A leucine on a surface loop, right beside a proline, is the landmark of this site on a type II toxin-antitoxin system YafO family toxin from Proteus. The binder is an antibody Fv, numbered sequentially along each chain.

Target sequence: MTQISIHPDIEYKTIANEYAHLLKLWKEDNILSNYLGSNGRWENNAKLCQSLISKIHIRMPLEPGWNKKIPQIQRKSNHYLVCCQHWLYPNRYQIIAIMSPNAHEIAKTSFLAVLEKRAEEFQNNF

Starting Fv: VH: QVQLQESGPGLVKPSQTLSLTCSFSGFSLTTSDYSVGWIRQPSGKGLEWLAHINYEDEKHYNPSLKSRLTISKDTSKNQVSLKITSVTAADTAVYFCARWDNKAYHYDSWGQGTLVTVSS VL: DIQMTQSTSSLSASVGDRVTITCRASQSIITFLNWYQQKPGKAVKLLIYWAKFLQSGVPSRFSGSGSGTDYTLTISSLQQEDFATYFCQQFDAVPITFGQGTKLEIK

Co-folded model of the target and the binder:
């Protein structure tokens, strides 16, 4: 049974809460929303990758969802839903950030250290 | 506190251009937090969204009216303007400007509206 | 365009009544819906955002519910000052669209 929690200090808390439902449907039932896109594991950042942090491209409100015919891997946007999977309990995830707008630019900043800290807090919570 | 106020011509003849100005205080279009939008309401009818503009001068228009609409801003004056070309009687309405919260996705402060009548 | 339908254009009720106003979207909008109150001579007021969250300063007798296509605004005990027109508004897609409004008349 998939468990999705939300980091308490997250900006965009309303979006995170509502998109957690979409994430649960995908992880548990393989039902992919038009608002969820490419899932990257931060392969070019060893710290984030080792912390089991991934970025999911998302469509925000007022943007059309992706056409269902577009494969998930091709669904790219400049908004990331950032989550991490628990190292010991693989059915536990936490949404630790919504990077928007300009997620690519935010990903070049010290905000990545915030992601590491939030993931570490979650990983140490049993 | 946040205030918005619309100003416009009151009366416009058919085929002319309708120009509206929204003057606001208590916030500025200097960060990604807000957009200013225009919404209109014909007498006894519902609300129709027209346009938004944000701090980076990104503009979004109602597609059904896009060819006739121009939104612009003057950030230093805290003003947003809307022009509607080639007006007809169908453009008679109360025109509102409102502050859109770009993170919460709602209009959290509205002007009181200004009536524009298109009549020959 | 996403059509927002408020099937009741006018509703009469007495002070103290529980009132429910409905809104239907032409396609699923998840919970991307706001409710507004409009009174003659006053600025439009945000009541409920994201289908269910109460805006600051709005009395707790107002509540919202729904997801997908069907949404409701509820006033648990109608007050004299609640005489107004109520609009739903979707923010799932451009253009932003509103319901036609439901005018609440106090008997």
């Amino acid at each position: 049974m998939t468990q999705i929690s939300i980091h308490p200090d997250i900006e965009y808390k309303t979006i995170a809460n509502e998109y957690a439902h979409l994430l649960k449907l995908w992880k548990e039932d393989n039902i992919l929303s038009n608002y969820l896109g490419s899932n990257g594991r931060w392969e070019n950042n060893a710290k984030l990758c080792q912390s089991l942090i991934s970025k999911i491209h998302i469509r925000m409100p007022l943007e059309p969802g992706w056409n269902k015919k577009i494969p998930q891997i091709q669904r790219k946007s400049n908004h990331y839903l950032v989550c991490c999977q628990h190292w010991l309990y693989p059915n536990r995830y936490q949404i630790i950030a919504i990077m928007s707008p300009n997620a690519h630019e935010i990903a070049k900043t010290s905000f990545l250290a915030v992601l590491e800290k939030r993931a570490e807090e979650f990983q140490n919570n049993f | 506190q946040v205030q918005l106020q619309e100003s416009g011509p009151g009366l416009v003849k058919p085929s002319q251009t309708l120009s509206l100005t929204c003057s606001f205080s208590g916030f500025s279009l200097t960060t990604s937090d807000y957009s200013v939008g225009w919404i209109r309401q014909p007498s006894g009818k519902g609300l129709e969204w027209l346009a938004h503009i944000n701090y980076e001068d990104e503009k979004h228009y109602n597609p059904s009216l896009k060819s006739r609409l121009t939104i612009s801003k003057d950030t230093s004056k805290n003003q947003v303007s809307l022009k509607i070309t080639s007006v007809t009687a169908a453009d008679t309405a109360v025109y509102f400007c409102a502050r859109w919260d770009n993170k919460a996705y709602h209009y959290d402060s509205w002007g009181q509206g200004t009536l524009v009548t298109v009549s020959s | 365009d996403i059509q927002m339908t408020q099937s009741t254009s006018s509703l009469s009720a007495s002070v103290g009544d529980r009132v429910t106003i409905t809104c239907r979207a032409s396609q699923s909008i998840i919970t991307f819906l706001n409710w507004y109150q409009q009174k003659p001579g006053k600025a439009v007021k945000l009541l409920i955002y994201w289908a269910k969250f109460l805006q600051s300063g709005v009395p707790s007798r107002f509540s919202g519910s729904g997801s997908g296509t069907d949404y409701t605004l509820t006033i648990s005990s109608l007050q004299q000052e609640d005489f107004a027109t109520y609009f739903c508004q979707q923010f799932d897609a451009v253009p932003i669209t509103f319901g036609q409004g439901t005018k609440l008349e106090i008997k």

Every structure and every effect on binding is a computational judgment from a modelled interface, not a measurement.

At the start, heavy-chain W100 and Y105 and light-chain I96 surround that leucine, target L62, while light-chain F91 and D92 hydrogen-bond to it backbone to backbone. Aromatic rings cover target P61. On the neighbouring helix, target E18 meets light-chain T31, W50 and K52. Each variant is compared with the parent sequence, meaning the best design so far.

Is heavy-chain Y105->K/light-chain D92->M a predicted improvement over the parent sequence?

Prediction: No, it is a large step backward. Heavy-chain Y105 lies against target I15, P61 and L62, a nonpolar patch that probably suits lysine poorly. Methionine also cannot reproduce the aspartate's hydrogen bond to target Y35. The variant has no reliable pose in which to check either idea.

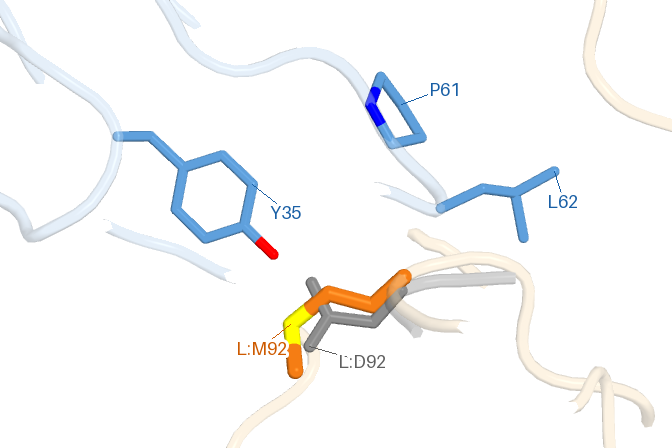
Light-chain D92->M overlaid on the parent's pose, with the old side chain gray, the new one orange, and target Y35, P61 and L62 blue. Each close-up shows one of several predicted models, with close polar atoms joined by dashes; only those that persist from model to model count as bonds in the text.

Rank heavy-chain Y105->F/light-chain F91->I against the parent sequence: which is predicted to bind more strongly?

Prediction: The parent, by far. Both original rings touch target P61. One substitution removes a hydroxyl and the other an aromatic face, but the variant's placement is too uncertain to show which matters.

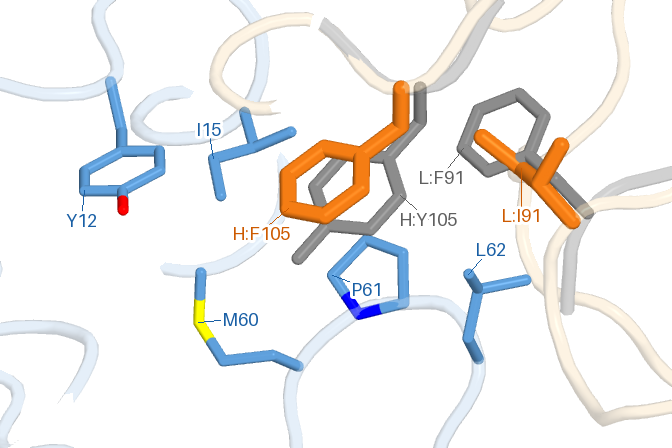
Heavy-chain Y105->F/light-chain F91->I near target I15, P61 and L62.

Would light-chain D92->E/I96->L be expected to raise or lower binding?

Prediction: Lower it, most likely. In the parent, the aspartate bonds to target Y35 and the isoleucine touches target L62. Both replacements preserve the chemistry, so altered length or branching may be responsible, though the new contacts are unresolved.

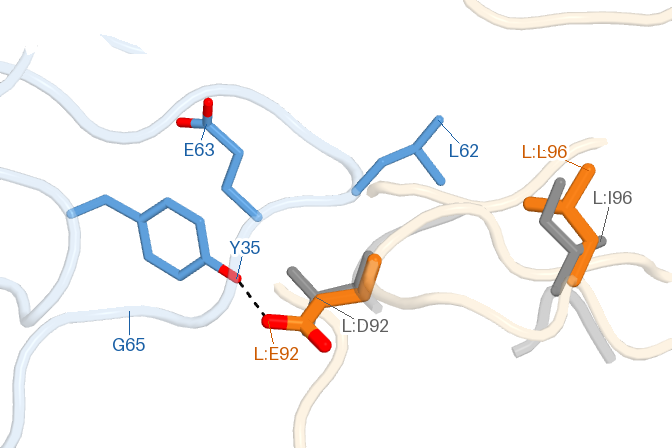
Light-chain D92->E/I96->L near target Y35, L62 and E63.

Does heavy-chain S35->G/light-chain D92->F reduce the computed affinity?

Prediction: Yes, it does. Phenylalanine cannot keep the side-chain bond to target Y35. The serine has no lasting target contact, although glycine could loosen the binder locally. Without a dependable pose, the cause stays open.

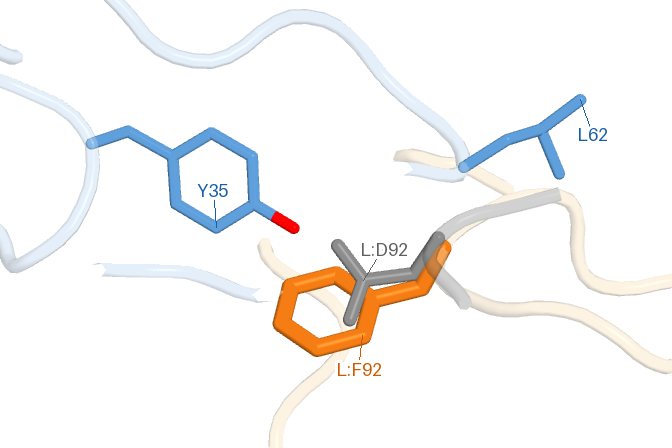
Light-chain D92->F beside target Y35 and L62.

Which way does predicted affinity move with heavy-chain Y105->D/light-chain F32->L?

Prediction: Sharply downward. Both parent rings cover target P61, and the phenylalanine also meets target Y19 and Y35. Adding charge and removing aromatic surface plausibly spoils this packing, but the variant cannot be placed with confidence.

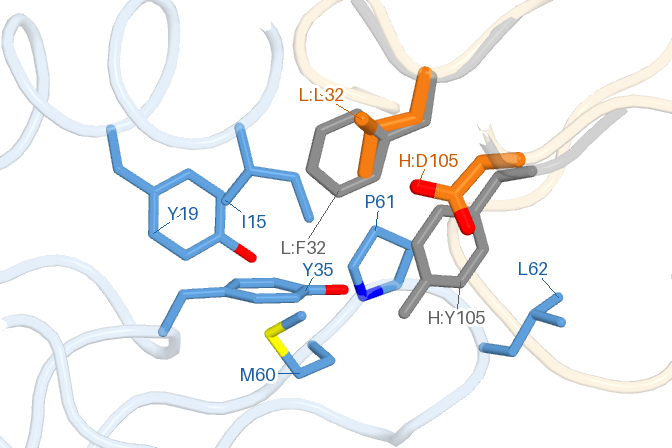
Heavy-chain Y105->D/light-chain F32->L overlaid on the parent's pose near target Y19, Y35, P61 and L62.

Does light-chain D92->K/V94->W improve on the parent's modelled binding?

Prediction: Yes, greatly. Valine only grazes target L62, whereas tryptophan rests against it. Lysine gives up the hydrogen bond to target Y35 but keeps the backbone bond to target L62. Elsewhere, light-chain Y49 and F53 gain contact with target T14 and E18 respectively, and heavy-chain W100 loses target L62. Fuller burial of the leucine is a plausible explanation, though neither substitution is tested alone. This variant becomes the parent sequence.

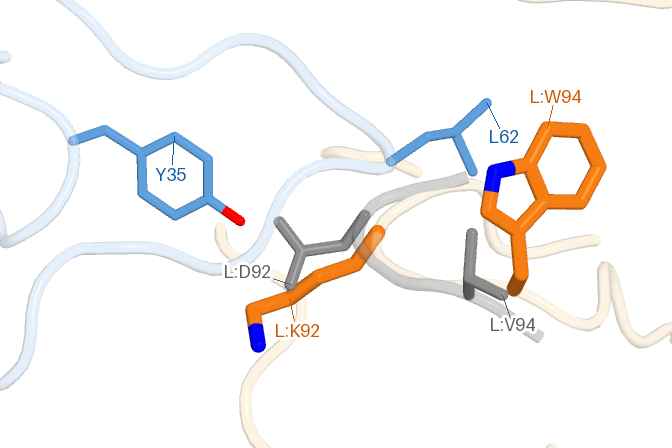
Light-chain D92->K/V94->W beside target Y35 and L62.

Which is predicted to bind more strongly, light-chain F32->I or the parent sequence?

Prediction: The parent, by a wide margin. Phenylalanine spans target Y35 and P61, while isoleucine reaches only the proline. Light-chain W50 and F53 also lose their packing against target E18, although the tryptophan gains a hydrogen bond to target T14. The ring appears to supply reach and help seat its neighbours.

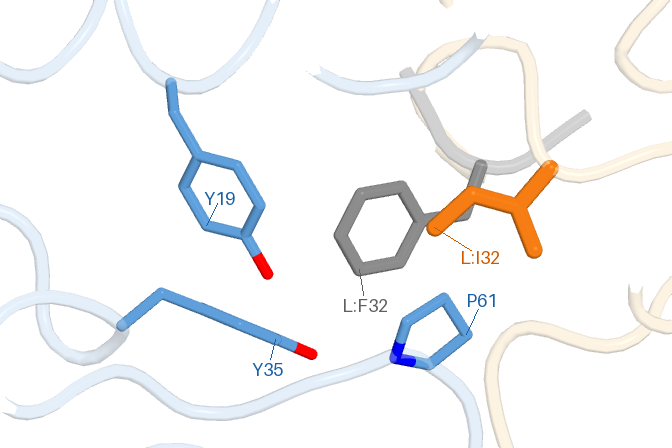
Light-chain F32->I among target Y19, Y35 and P61.

Should light-chain T31->G/K92->I be expected to raise or lower binding?

Prediction: Lower it, most likely by a lot. Threonine hydrogen-bonds to target E18, which glycine scarcely reaches, and light-chain F53 loses that glutamate too. Isoleucine keeps the backbone bond to target L62 and adds packing against target Y35. The losses around the glutamate are a reasonable suspect, but either substitution could contribute.

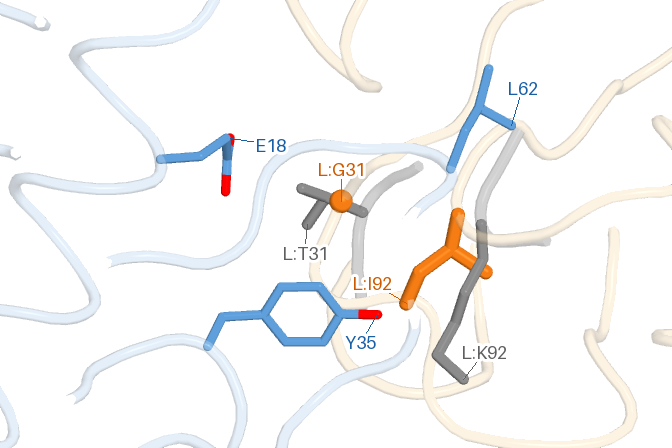
Light-chain T31->G/K92->I near target E18, Y35 and L62.

Does light-chain T31->N/F32->L reduce the predicted affinity?

Prediction: Yes, it reduces it. Asparagine, though polar, fails to keep threonine's bond to target E18, and light-chain F53 again slips off that residue. Leucine retains target P61 but loses target Y35, suggesting that hydrophobicity alone cannot replace the ring.

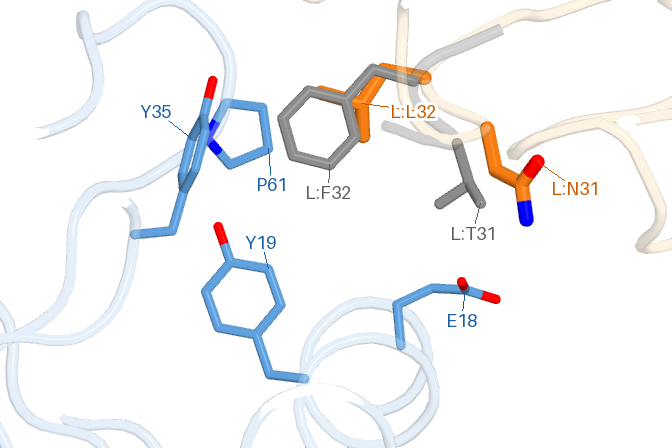
Light-chain T31->N/F32->L near target E18, Y19, Y35 and P61.

In which direction does computed affinity move with light-chain F32->T/W50->Y?

Prediction: Downward. Threonine holds neither of phenylalanine's contacts. Tryptophan spans target T14, I15, E18, Y19 and P61, while the smaller tyrosine keeps only T14 and I15. Target E18 also loses light-chain F53 and its salt bridge to light-chain K52. The contacts do not explain why this costs less than light-chain F32->I alone.

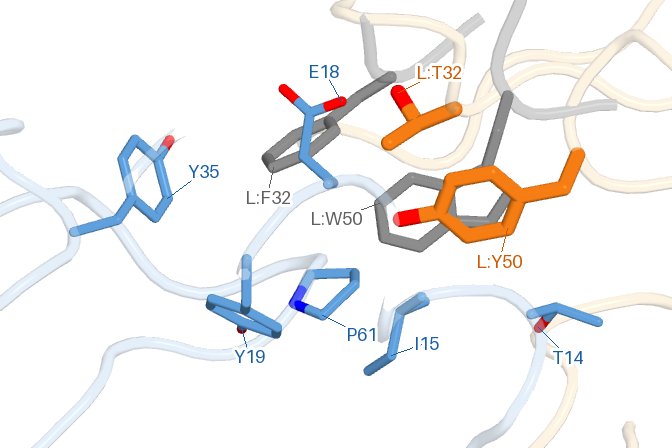
Light-chain F32->T/W50->Y near target T14, I15, E18, Y35 and P61.

Is heavy-chain K103->Y/light-chain W94->Y a predicted improvement over the parent sequence?

Prediction: No, it is a major setback. The new tyrosines preserve contact with target Y12 and L62 respectively. Farther away, target E18 loses its salt bridge and its contact with light-chain F53, while gaining packing from light-chain T31. The harm may therefore be indirect.

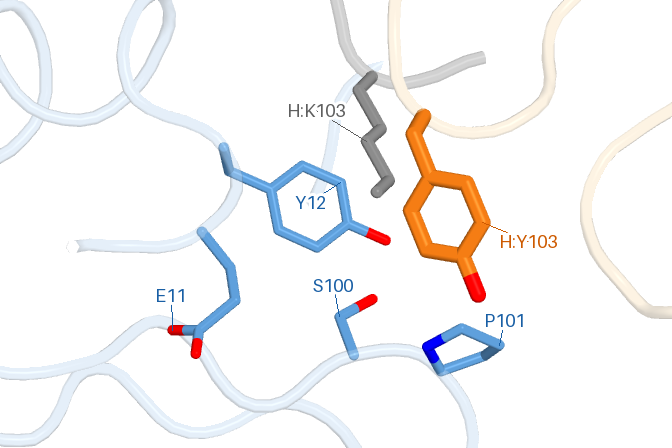
Heavy-chain K103->Y near target E11, Y12 and P101.

Rank heavy-chain K103->Y/light-chain W94->M against the parent sequence: which has the stronger modelled binding?

Prediction: The parent, by a long way. No trustworthy pose shows whether the contacts with target Y12 and L62 survive. This variant and the previous one both replace the lysine and the tryptophan, so the two effects cannot be separated.

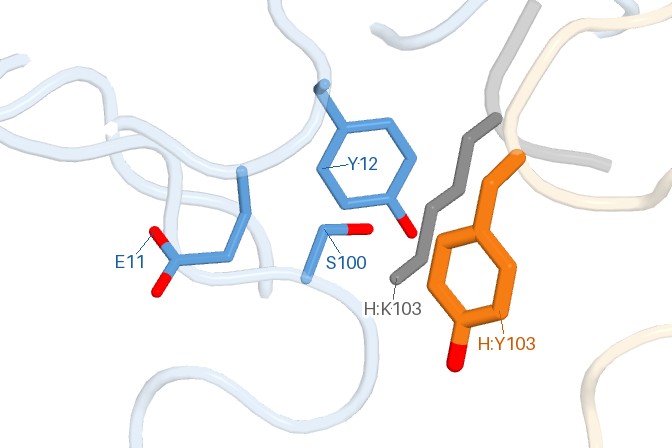
Heavy-chain K103->Y near target E11, Y12 and S100.

Relative to the parent sequence, would light-chain K52->R/F53->Y be expected to raise or lower binding?

Prediction: Raise it, most likely. Arginine keeps the salt bridge to target E18 and adds a hydrogen bond to target H21. Tyrosine preserves the ring's packing against target T14 and E18 and also hydrogen-bonds to the glutamate. Each adds a polar contact without surrendering an old one, so either may help. Both pass into the parent sequence.

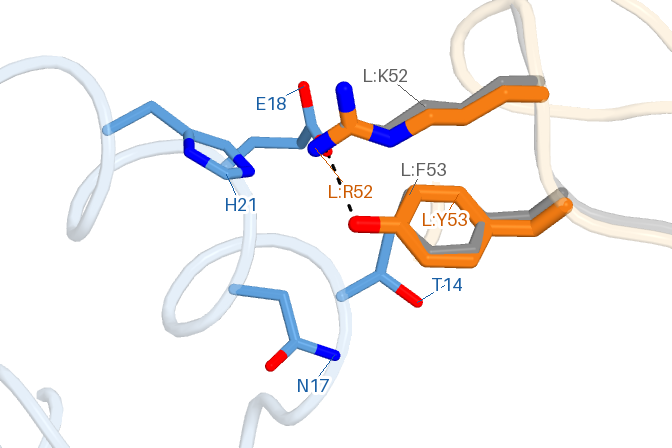
Light-chain K52->R/F53->Y beside target T14, N17, E18 and H21.

Does heavy-chain A104->D reduce the computed affinity?

Prediction: No, it raises it. Alanine makes no consistent target contact, whereas aspartate hydrogen-bonds to target T14. A carboxylate is a good acceptor, and this bond probably explains the gain. The substitution is kept.

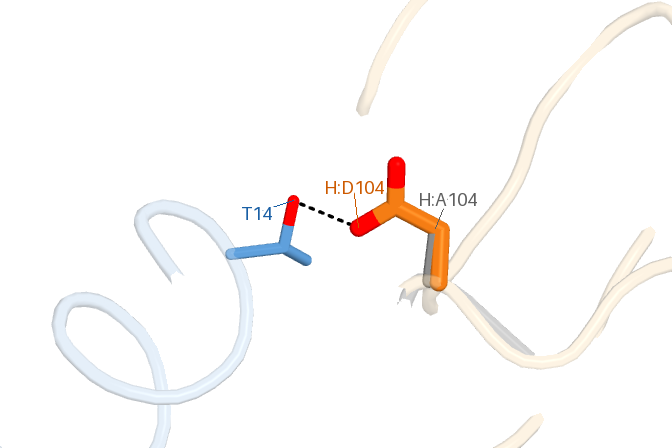
Heavy-chain A104->D beside target T14.

The best design overall combines heavy-chain A104->D with light-chain K52->R/F53->Y/D92->K/V94->W. Its interface is confidently modelled, and it is predicted to bind far better than the start.

Final Fv: VH: QVQLQESGPGLVKPSQTLSLTCSFSGFSLTTSDYSVGWIRQPSGKGLEWLAHINYEDEKHYNPSLKSRLTISKDTSKNQVSLKITSVTAADTAVYFCARWDNKDYHYDSWGQGTLVTVSS VL: DIQMTQSTSSLSASVGDRVTITCRASQSIITFLNWYQQKPGKAVKLLIYWARYLQSGVPSRFSGSGSGTDYTLTISSLQQEDFATYFCQQFKAWPITFGQGTKLEIK

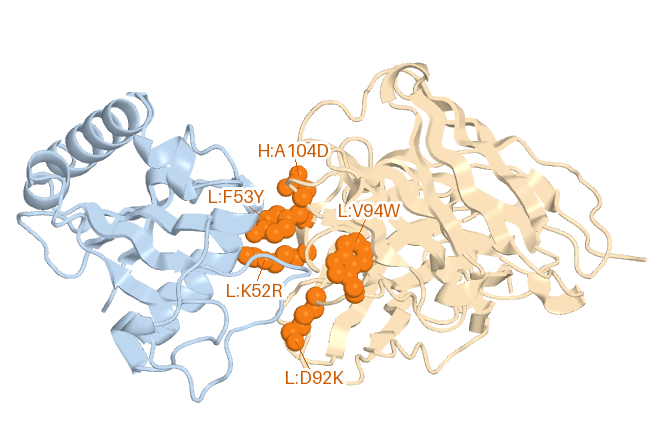
The whole final complex, with the target pale blue, the binder pale orange and side chains that differ from the start as orange spheres.

The predictions favor an aromatic enclosure for target P61 and L62, built from heavy-chain W100 and Y105 and light-chain F32, W50, F91 and W94. Light-chain positions 91 and 92 add backbone hydrogen bonds, with lysine at 92 favored in combination with tryptophan at 94. Along the target helix, they favor well-placed polar partners: light-chain T31, R52 and Y53 for target E18, the same arginine for target H21, and heavy-chain D104 for target T14.

They disfavor shrinking the rings, most clearly light-chain F32. On the weaker evidence of paired substitutions, they also argue against putting charge at heavy-chain 105, replacing heavy-chain K103 with tyrosine, or stripping target E18 of its partners.